Designing a minibinder against a Chloroflexineae gamma-glutamylcyclotransferase family protein

The starting design is a helical, 94-residue minibinder that lays its second helix across a loop-rich face of the target, a gamma-glutamylcyclotransferase family protein from Chloroflexineae. All structures and binding effects here are computed predictions rather than measurements.

Target sequence: MRPFFVYGTLKRGQSNYARLLAGQTVSETPAWLPGAALYTAGPYPFLVRAVDLVPPGSTVFGELMEVAPAQYQPVLALLDELEDFMPGRAGNLYERVVITVQTATGPREAWVYVAGAGAEEAIRQGRLRFIAGGVW

Starting design: SELVRLLEEVLEEAETPDELYDRFEIAFKRGMREALLLDELIDERINNLQKEYFDKLEAALEAGGDEEEAFEIAKAFIEELKELIEEIEEEEAQ

Backbone model:
Amino acid sequence: MRPFFVYGTLKRGQSNYARLLAGQTVSETPAWLPGAALYTAGPYPFLVRAVDLVPPGSTVFGELMEVAPAQYQPVLALLDELEDFMPGRAGNLYERVVITVQTATGPREAWVYVAGAGAEEAIRQGRLRFIAGGVW
Amino acid sequence: SELVRLLEEVLEEAETPDELYDRFEIAFKRGMREALLLDELIDERINNLQKEYFDKLEAALEAGGDEEEAFEIAKAFIEELKELIEEIEEEEAQ
Repeated sequence: MRPFFVYGTLKRGQSNYARLLAGQTVSETPAWLPGAALYTAGPYPFLVRAVDLVPPGSTVFGELMEVAPAQYQPVLALLDELEDFMPGRAGNLYERVVITVQTATGPREAWVYVAGAGAEEAIRQGRLRFIAGGVW
Repeated sequence: SELVRLLEEVLEEAETPDELYDRFEIAFKRGMREALLLDELIDERINNLQKEYFDKLEAALEAGGDEEEAFEIAKAFIEELKELIEEIEEEEAQ
């Protein structure tokens, strides 16, 4: 079962944690992704890794959510719905990808919802706001 | 607009304040996806209104608040959003 790296509204204490993740996880630990940056259109952050959009030394900080085996598929489905992600659809708001993130006990492969192509293009056009420090 | 249509549908269908909140958020993400794909301006006034009302709904949910209150907040939100979208569309047509 692959964990989820969350960096926005799904972090503990954020609006979507209680409704979607609380009680569904067996582990919730700090994690971070060097070489990434956050941008926002206001209510939601977008994680990007494109070199032209990531300032030198930029790191995104978040949490690694390990979901209980029995809850893994239901949680995956709920998160895809929350992020309006459809596999294979062009123009998704977020893309769900596998990224190796860092933890205090070493690197871990995780699901991450990164900016989709439309959001990345909007960032390049200067339409989204950079979030300094990589914390939502 | 498609966003308002989706929100009105959620208001009619949702059975609990938690469902109302969750489905409103999904509707806003779908609207954002469409705006980004069409290279449309993401108007900060819409972002501010969304934040204002989502904060109100979240506070009502945390207090174990009156179910009727949560639905009245959502209804007021939709009405203000409709007015704002009409204003924005009129500005863009000029």

Along helix 2, binder D22 and E25 pair with target R19, while binder K29 and R30 pair with target E83 and D84. Binder M32 sits among the target's A41, P43, Y44, F46 and L93. The following loop reaches target R127, and helix 3 runs past the target's A41, P43 and S15.

1. The first design combines E25->L, I26->R and R30->K. E25 bonds to the target's N16 and R19, I26 rests on target E81, and R30 pairs with target D84. The predicted verdict is neutral, so the starting design remains the running best. L25 keeps only a contact with target Y44, R26 forms a salt bridge to target E81, and K30 preserves the pairing. The new bridge may offset the lost polar bonds.

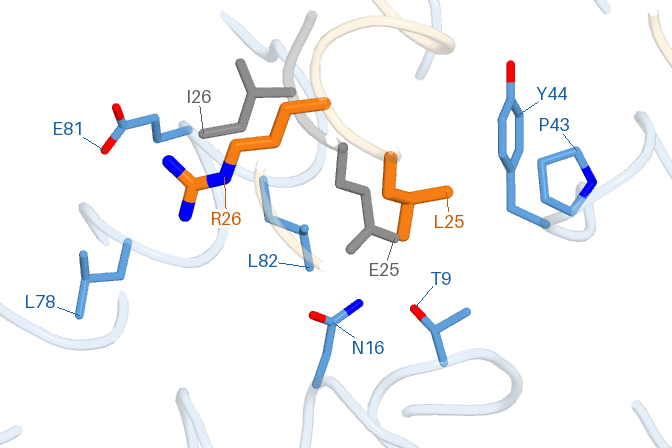
E25->L and I26->R near target N16, Y44 and E81, with old side chains gray, new ones orange and target residues blue. Here and below, any dashes link polar atoms that lie close in one sampled model; some don't hold up in repeat predictions, and the text doesn't count them.

2. Next come D18->E, E25->I and R33->K. D18 grazes target R19, E25 pairs with it, and R33 hydrogen-bonds to the backbone of target A90 and G91. My read is a probable loss in predicted affinity. K33 finds target D84 but gives up the backbone bonds, I25 hardly engages, and E18 loses touch. Lysine lacks arginine's broad, hydrogen-bonding guanidinium group, which may matter against this loop.

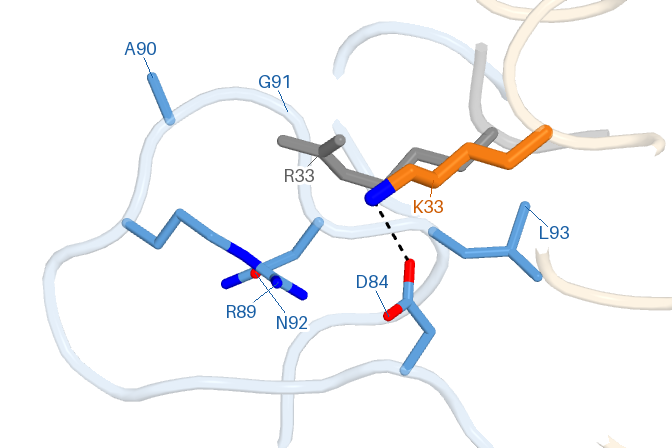
R33->K beside target D84, A90, G91 and L93.

3. This design carries D22->T, L41->P and N48->D. Of the old residues, only D22 has a steady contact, its salt bridge to target R19. The set is predicted to stabilize binding and becomes the running best. T22 hydrogen-bonds to that arginine, P41 brushes target R127, and D48 makes no lasting contact. The contacts don't explain the gain, though proline may stiffen the binder's loop.

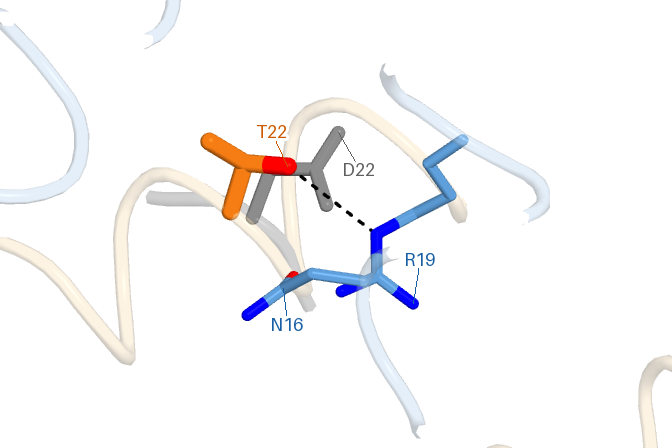
D22->T with target N16 and R19.

4. The changes are Y21->E, I26->N and L36->N. The old side chains lie against the target's S15 and R19, E81 and L82, and G118 and A119, respectively. Of the two designs, the running best is the better predicted binder. E21 scarcely reaches the target, N26 bonds to the backbone of target E81, and N36 keeps only target G118. Binder R33 also loses its backbone bonds. The new polar groups probably fail to repay the lost packing.

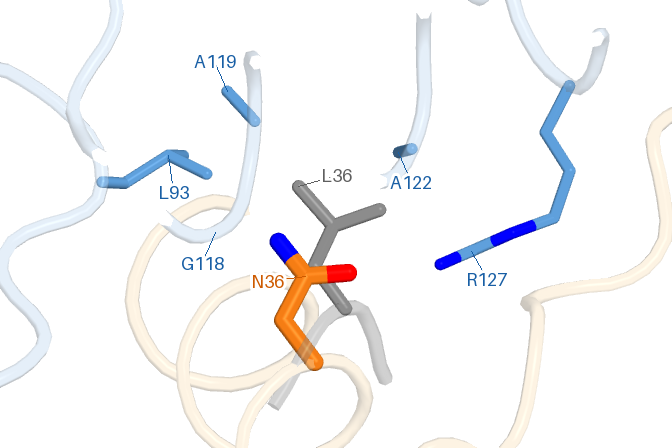
L36->N near target G118, A119 and A122.

5. Here we have K29->I, A35->D and Q50->M. K29 lies along target Y44 and L93, bonding to target E83 and the backbone of target L82. A35 skims target R127, and Q50 rests on target P43. The variant is predicted to engage the target much less strongly. I29 retains nonpolar contact but neither polar bond, while D35 and M50 make no steady contact. I suspect the missing lysine charge, though it isn't tested alone.

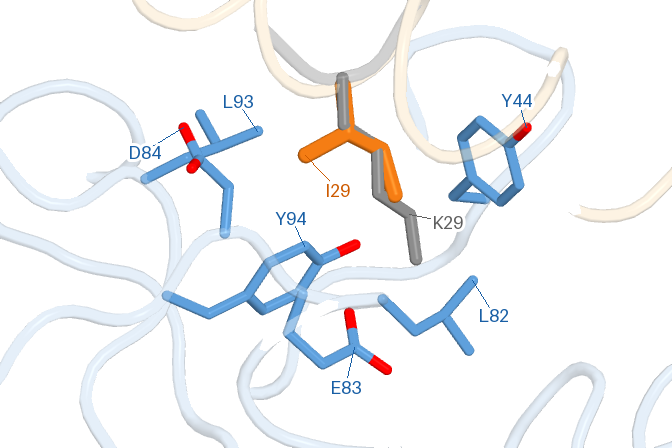
K29->I among target Y44, L82, E83 and L93.

6. Now take F28->A, M32->F and I42->W. F28 grazes target Y44, M32 touches target A41 and L93, and I42 also meets target A41. Relative to the running best, this design is predicted to bind far better, and it takes over. F32 settles against the target's F46, L93 and L128, whereas A28 and W42 touch only lightly. Binder D48 now pairs with target R129. An aromatic ring filling a hydrophobic patch is the likeliest explanation, but the credit can't be separated.

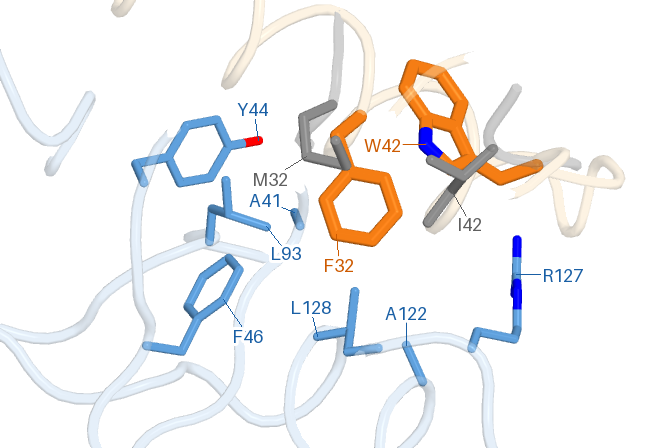
M32->F and I42->W near target F46, L93, R127 and L128.

7. This design has D18->E, E19->R and P41->L. Binder E19 lies against target R19, which D18 just reaches, and P41 brushes target R127. The computed verdict is a large loss. The new arginine has no steady contact, and the other two positions remain marginal. Placing a positive charge near the target's arginine could hurt, as could loosening the binder's loop.

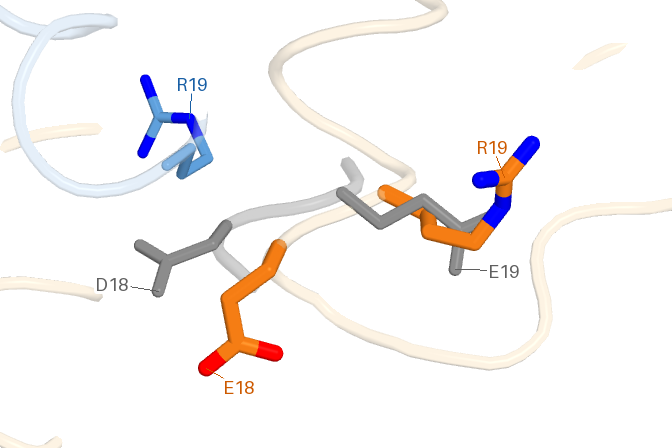
Binder D18->E and E19->R beside target R19.

8. Next are R30->L, Q50->E and E58->P. R30 pairs with target D84, Q50 rests on target P43, and E58 on target S15. I read the prediction as a large drop in affinity. Each replacement still touches the same partner, but leucine cannot make the salt bridge. Proline also lacks the backbone hydrogen a helix needs, so it may distort helix 3.

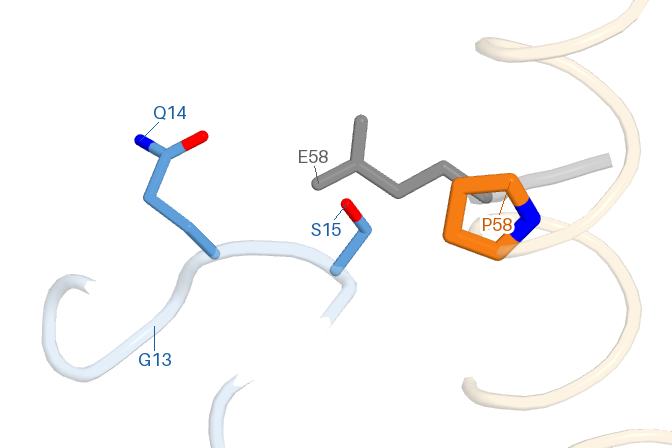
E58->P near target G13, Q14 and S15.

9. The design combines N47->G, Q50->E and K51->H, at positions touching the target's A41, P43 and G42, respectively. This variant is predicted to destabilize binding. H51 gains a bond to the backbone of target G42 and reaches target P43 and W136, and E50 stays in place. However, G47 makes only glancing contact, and binder E44 loses its bridge to target R129. Glycine may both remove packing and weaken the helix.

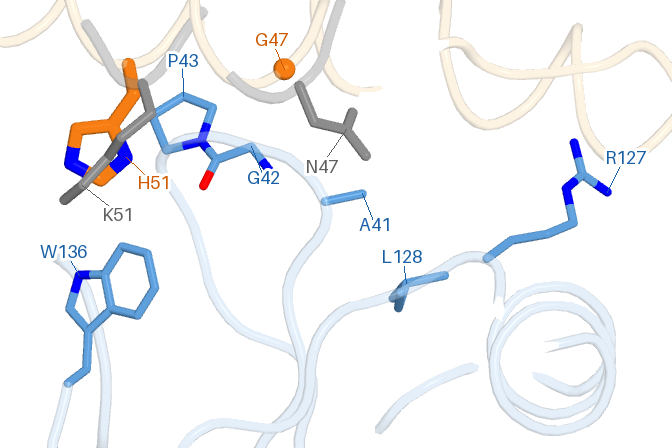
N47->G and K51->H with target A41, G42, P43 and W136.

10. The changes are E19->D, R30->Y and E44->D. Binder E19 touches target R19, while R30 and E44 form salt bridges to target D84 and R129. Between this design and the running best, the prediction strongly favors the running best. Neither aspartate holds a contact, and Y30 only grazes target D84. The shorter acids seem to fall short here, and tyrosine offers no countercharge.

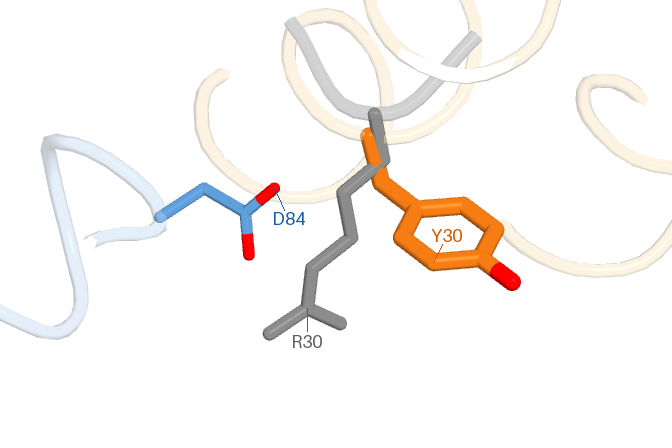
R30->Y opposite target D84.

11. Here the set is Y21->H, E44->D and E62->A. Y21 hydrogen-bonds to target S15, E44 pairs with target R129, and E62 skims target G13. The variant is expected to engage about as strongly as the running best, which stays. H21 still rests on target S15, A62 makes no contact, and this time D44 keeps the bridge. That points to the changes at 19 and 30 as likelier causes of the previous loss.

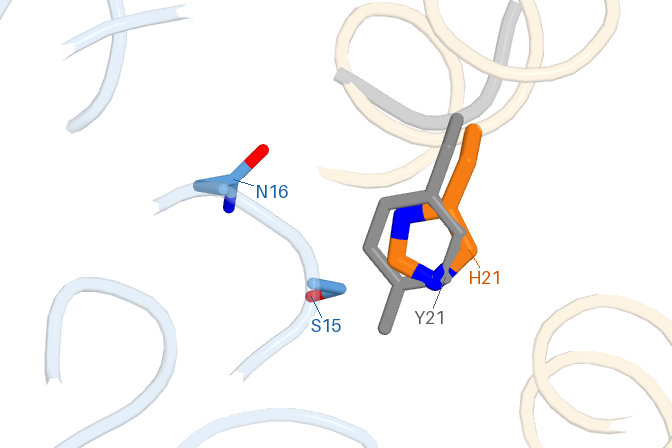
Y21->H beside target S15 and N16.

12. This design carries A28->M, R33->W and L37->I. A28 and L37 lightly touch target Y44 and G91, while R33 bonds to the backbone of target A90 and G91. Compared with the running best, it is expected to bind far worse. W33 lies against target G91 and L93 without those bonds, I37 meets target G118, and M28 stays marginal. The binder also shifts position, perhaps because the bulky ring cannot fit where arginine does.

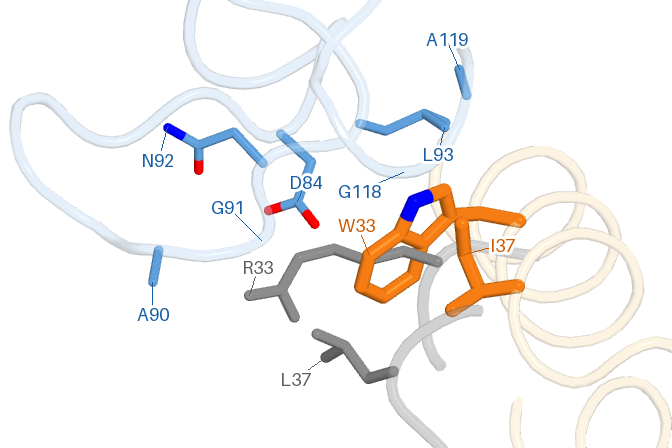
R33->W and L37->I near target A90, G91, L93 and G118.

13. Next come Y21->S, K29->L and D48->Q. Y21 bonds to target S15, K29 to target E83 and the L82 backbone, and D48 to target R129. The verdict is a large predicted loss. S21 switches to target R19, and Q48 loses contact. L29 packs well and bonds through its backbone to target Y44, but cannot pair with target E83. As with isoleucine, nonpolar bulk seems a poor substitute for lysine's charged tip.

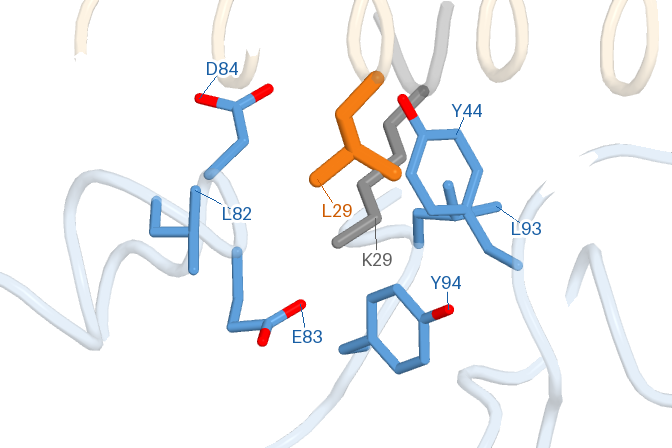
K29->L among target Y44, E83, L93 and Y94.

14. The changes are Y21->R, E44->L and E58->K. Y21 and E58 both contact target S15, and E44 pairs with target R129. My reading is a probable gain in computed affinity, making this the running best. R21 keeps the hydrogen bond to target S15, and K58 touches only lightly. L44 trades the salt bridge for packing along the target's R127, L128 and R129. Covering that stretch may be worth more than an exposed ion pair, though any of the changes could contribute.

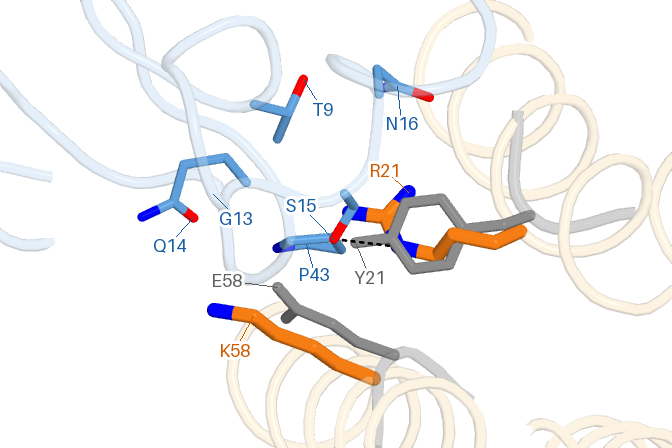
Y21->R and E58->K around target G13, Q14, S15 and N16.

15. This design has D18->G, A35->Q and L37->E. D18 and L37 just reach target R19 and G91, and A35 has no steady partner. The combination is modelled as destabilizing for binding. None of the new residues engages firmly, but binder R33 exchanges its backbone bonds for a bridge to target D84. That echoes the second design and suggests the backbone bonds are the more valuable arrangement.

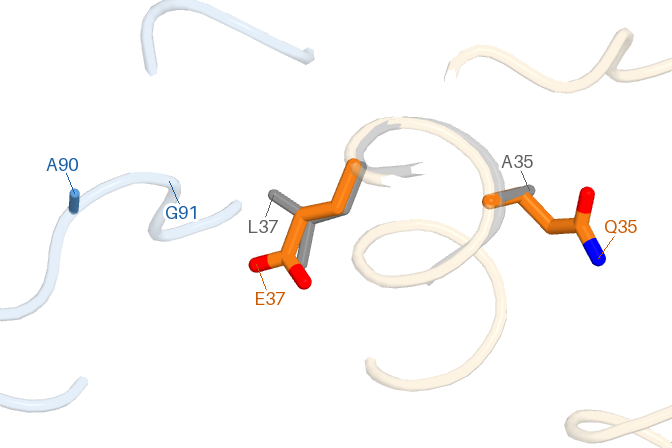
L37->E and A35->Q with target A90 and G91.

16. Now take V10->I, D18->G and Q50->E. V10 is away from the interface, D18 grazes target R19, and Q50 touches target P43 and bonds to the backbone of target A41. Of the pair, the running best is by far the better predicted binder. I10 and G18 add no contacts, and E50 loses the hydrogen bond. Glutamate cannot donate to a backbone carbonyl as glutamine can, though that bond is absent from some earlier running bests and may be only part of the story.

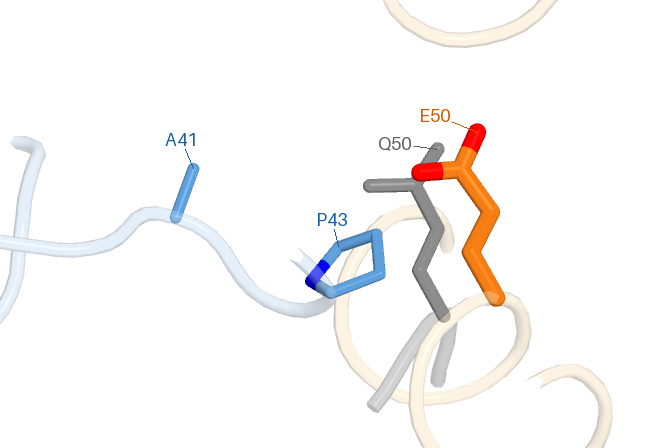
Q50->E beside target A41 and P43.

17. Here we have I26->N, R30->Q and P41->M. I26 rests on target E81 and L82, R30 pairs with target D84, and P41 brushes target R127. The variant is computed to engage the target far more weakly. All three replacements make only faint contact. Glutamine, like leucine and tyrosine, probably fails at 30 for want of a positive charge, while N26 gives up packing.

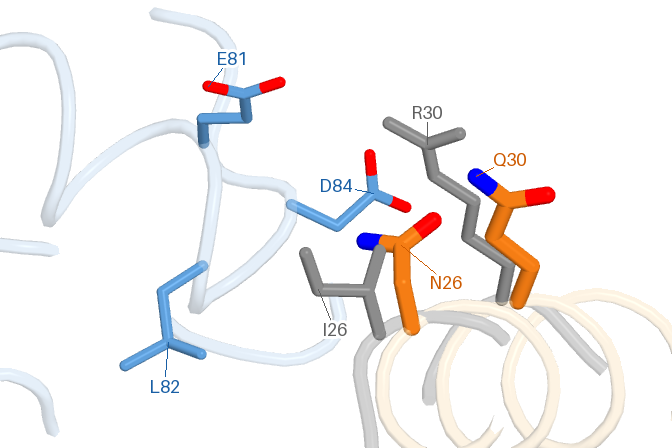
I26->N and R30->Q facing target E81, L82 and D84.

18. This design combines T22->F, I26->M and F32->W. T22 bonds to target N16, I26 touches target E81 and L82, and F32 sits against target F46, L93 and L128. Relative to the running best, it is predicted to bind worse. F22 reaches target L20 and L82 but forfeits the hydrogen bond, and M26 keeps the same partners. W32 exchanges target F46 for A122, suggesting that the larger ring fits this patch less well.

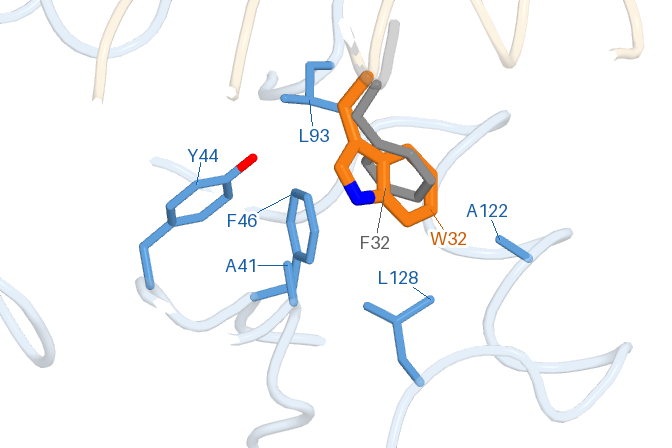
F32->W among target F46, L93, A122 and L128.

The best overall is design 14, which has a confidently modelled interface and is predicted to bind far better than the start. It carries D22->T, L41->P and N48->D from design 3, F28->A, M32->F and I42->W from design 6, and its own Y21->R, E44->L and E58->K.

Final design: SELVRLLEEVLEEAETPDELRTRFEIAAKRGFREALLLDEPWDLRINDLQKEYFDKLKAALEAGGDEEEAFEIAKAFIEELKELIEEIEEEEAQ

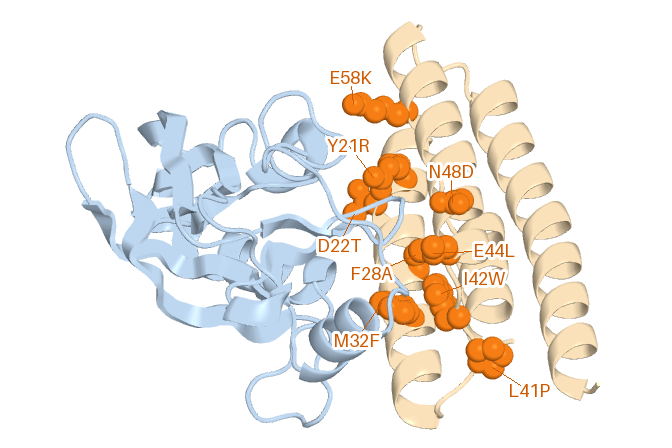
The final complex, with the target pale blue, the binder pale orange and side chains that differ from the start as orange spheres.

Because the changes come in groups, what this target wants is an inference from recurring patterns. The predictions favor a helix 2 with positive charges facing the target's acidic edge: lysine at binder 29 for target E83, and arginine or lysine at 30 for target D84. They favor arginine at 33, bonded to the backbone of target A90 and G91, and phenylalanine at 32 against target F46, L93 and L128. Toward the target's S15 and N16, the favored binder residues are R21, T22 and E25, all able to hydrogen-bond, with I26 covering target L82.

Beyond helix 2, the predictions favor proline at binder 41, leucine at 44 along target R127 to R129, aspartate at 48 opposite target R129, and glutamine at 50 beside target A41 and P43. They disfavor uncharged residues at 29 or 30, tryptophan at 32 or 33, asparagine at 26, glutamate at 50, and glycine or proline substitutions in the contacting helices.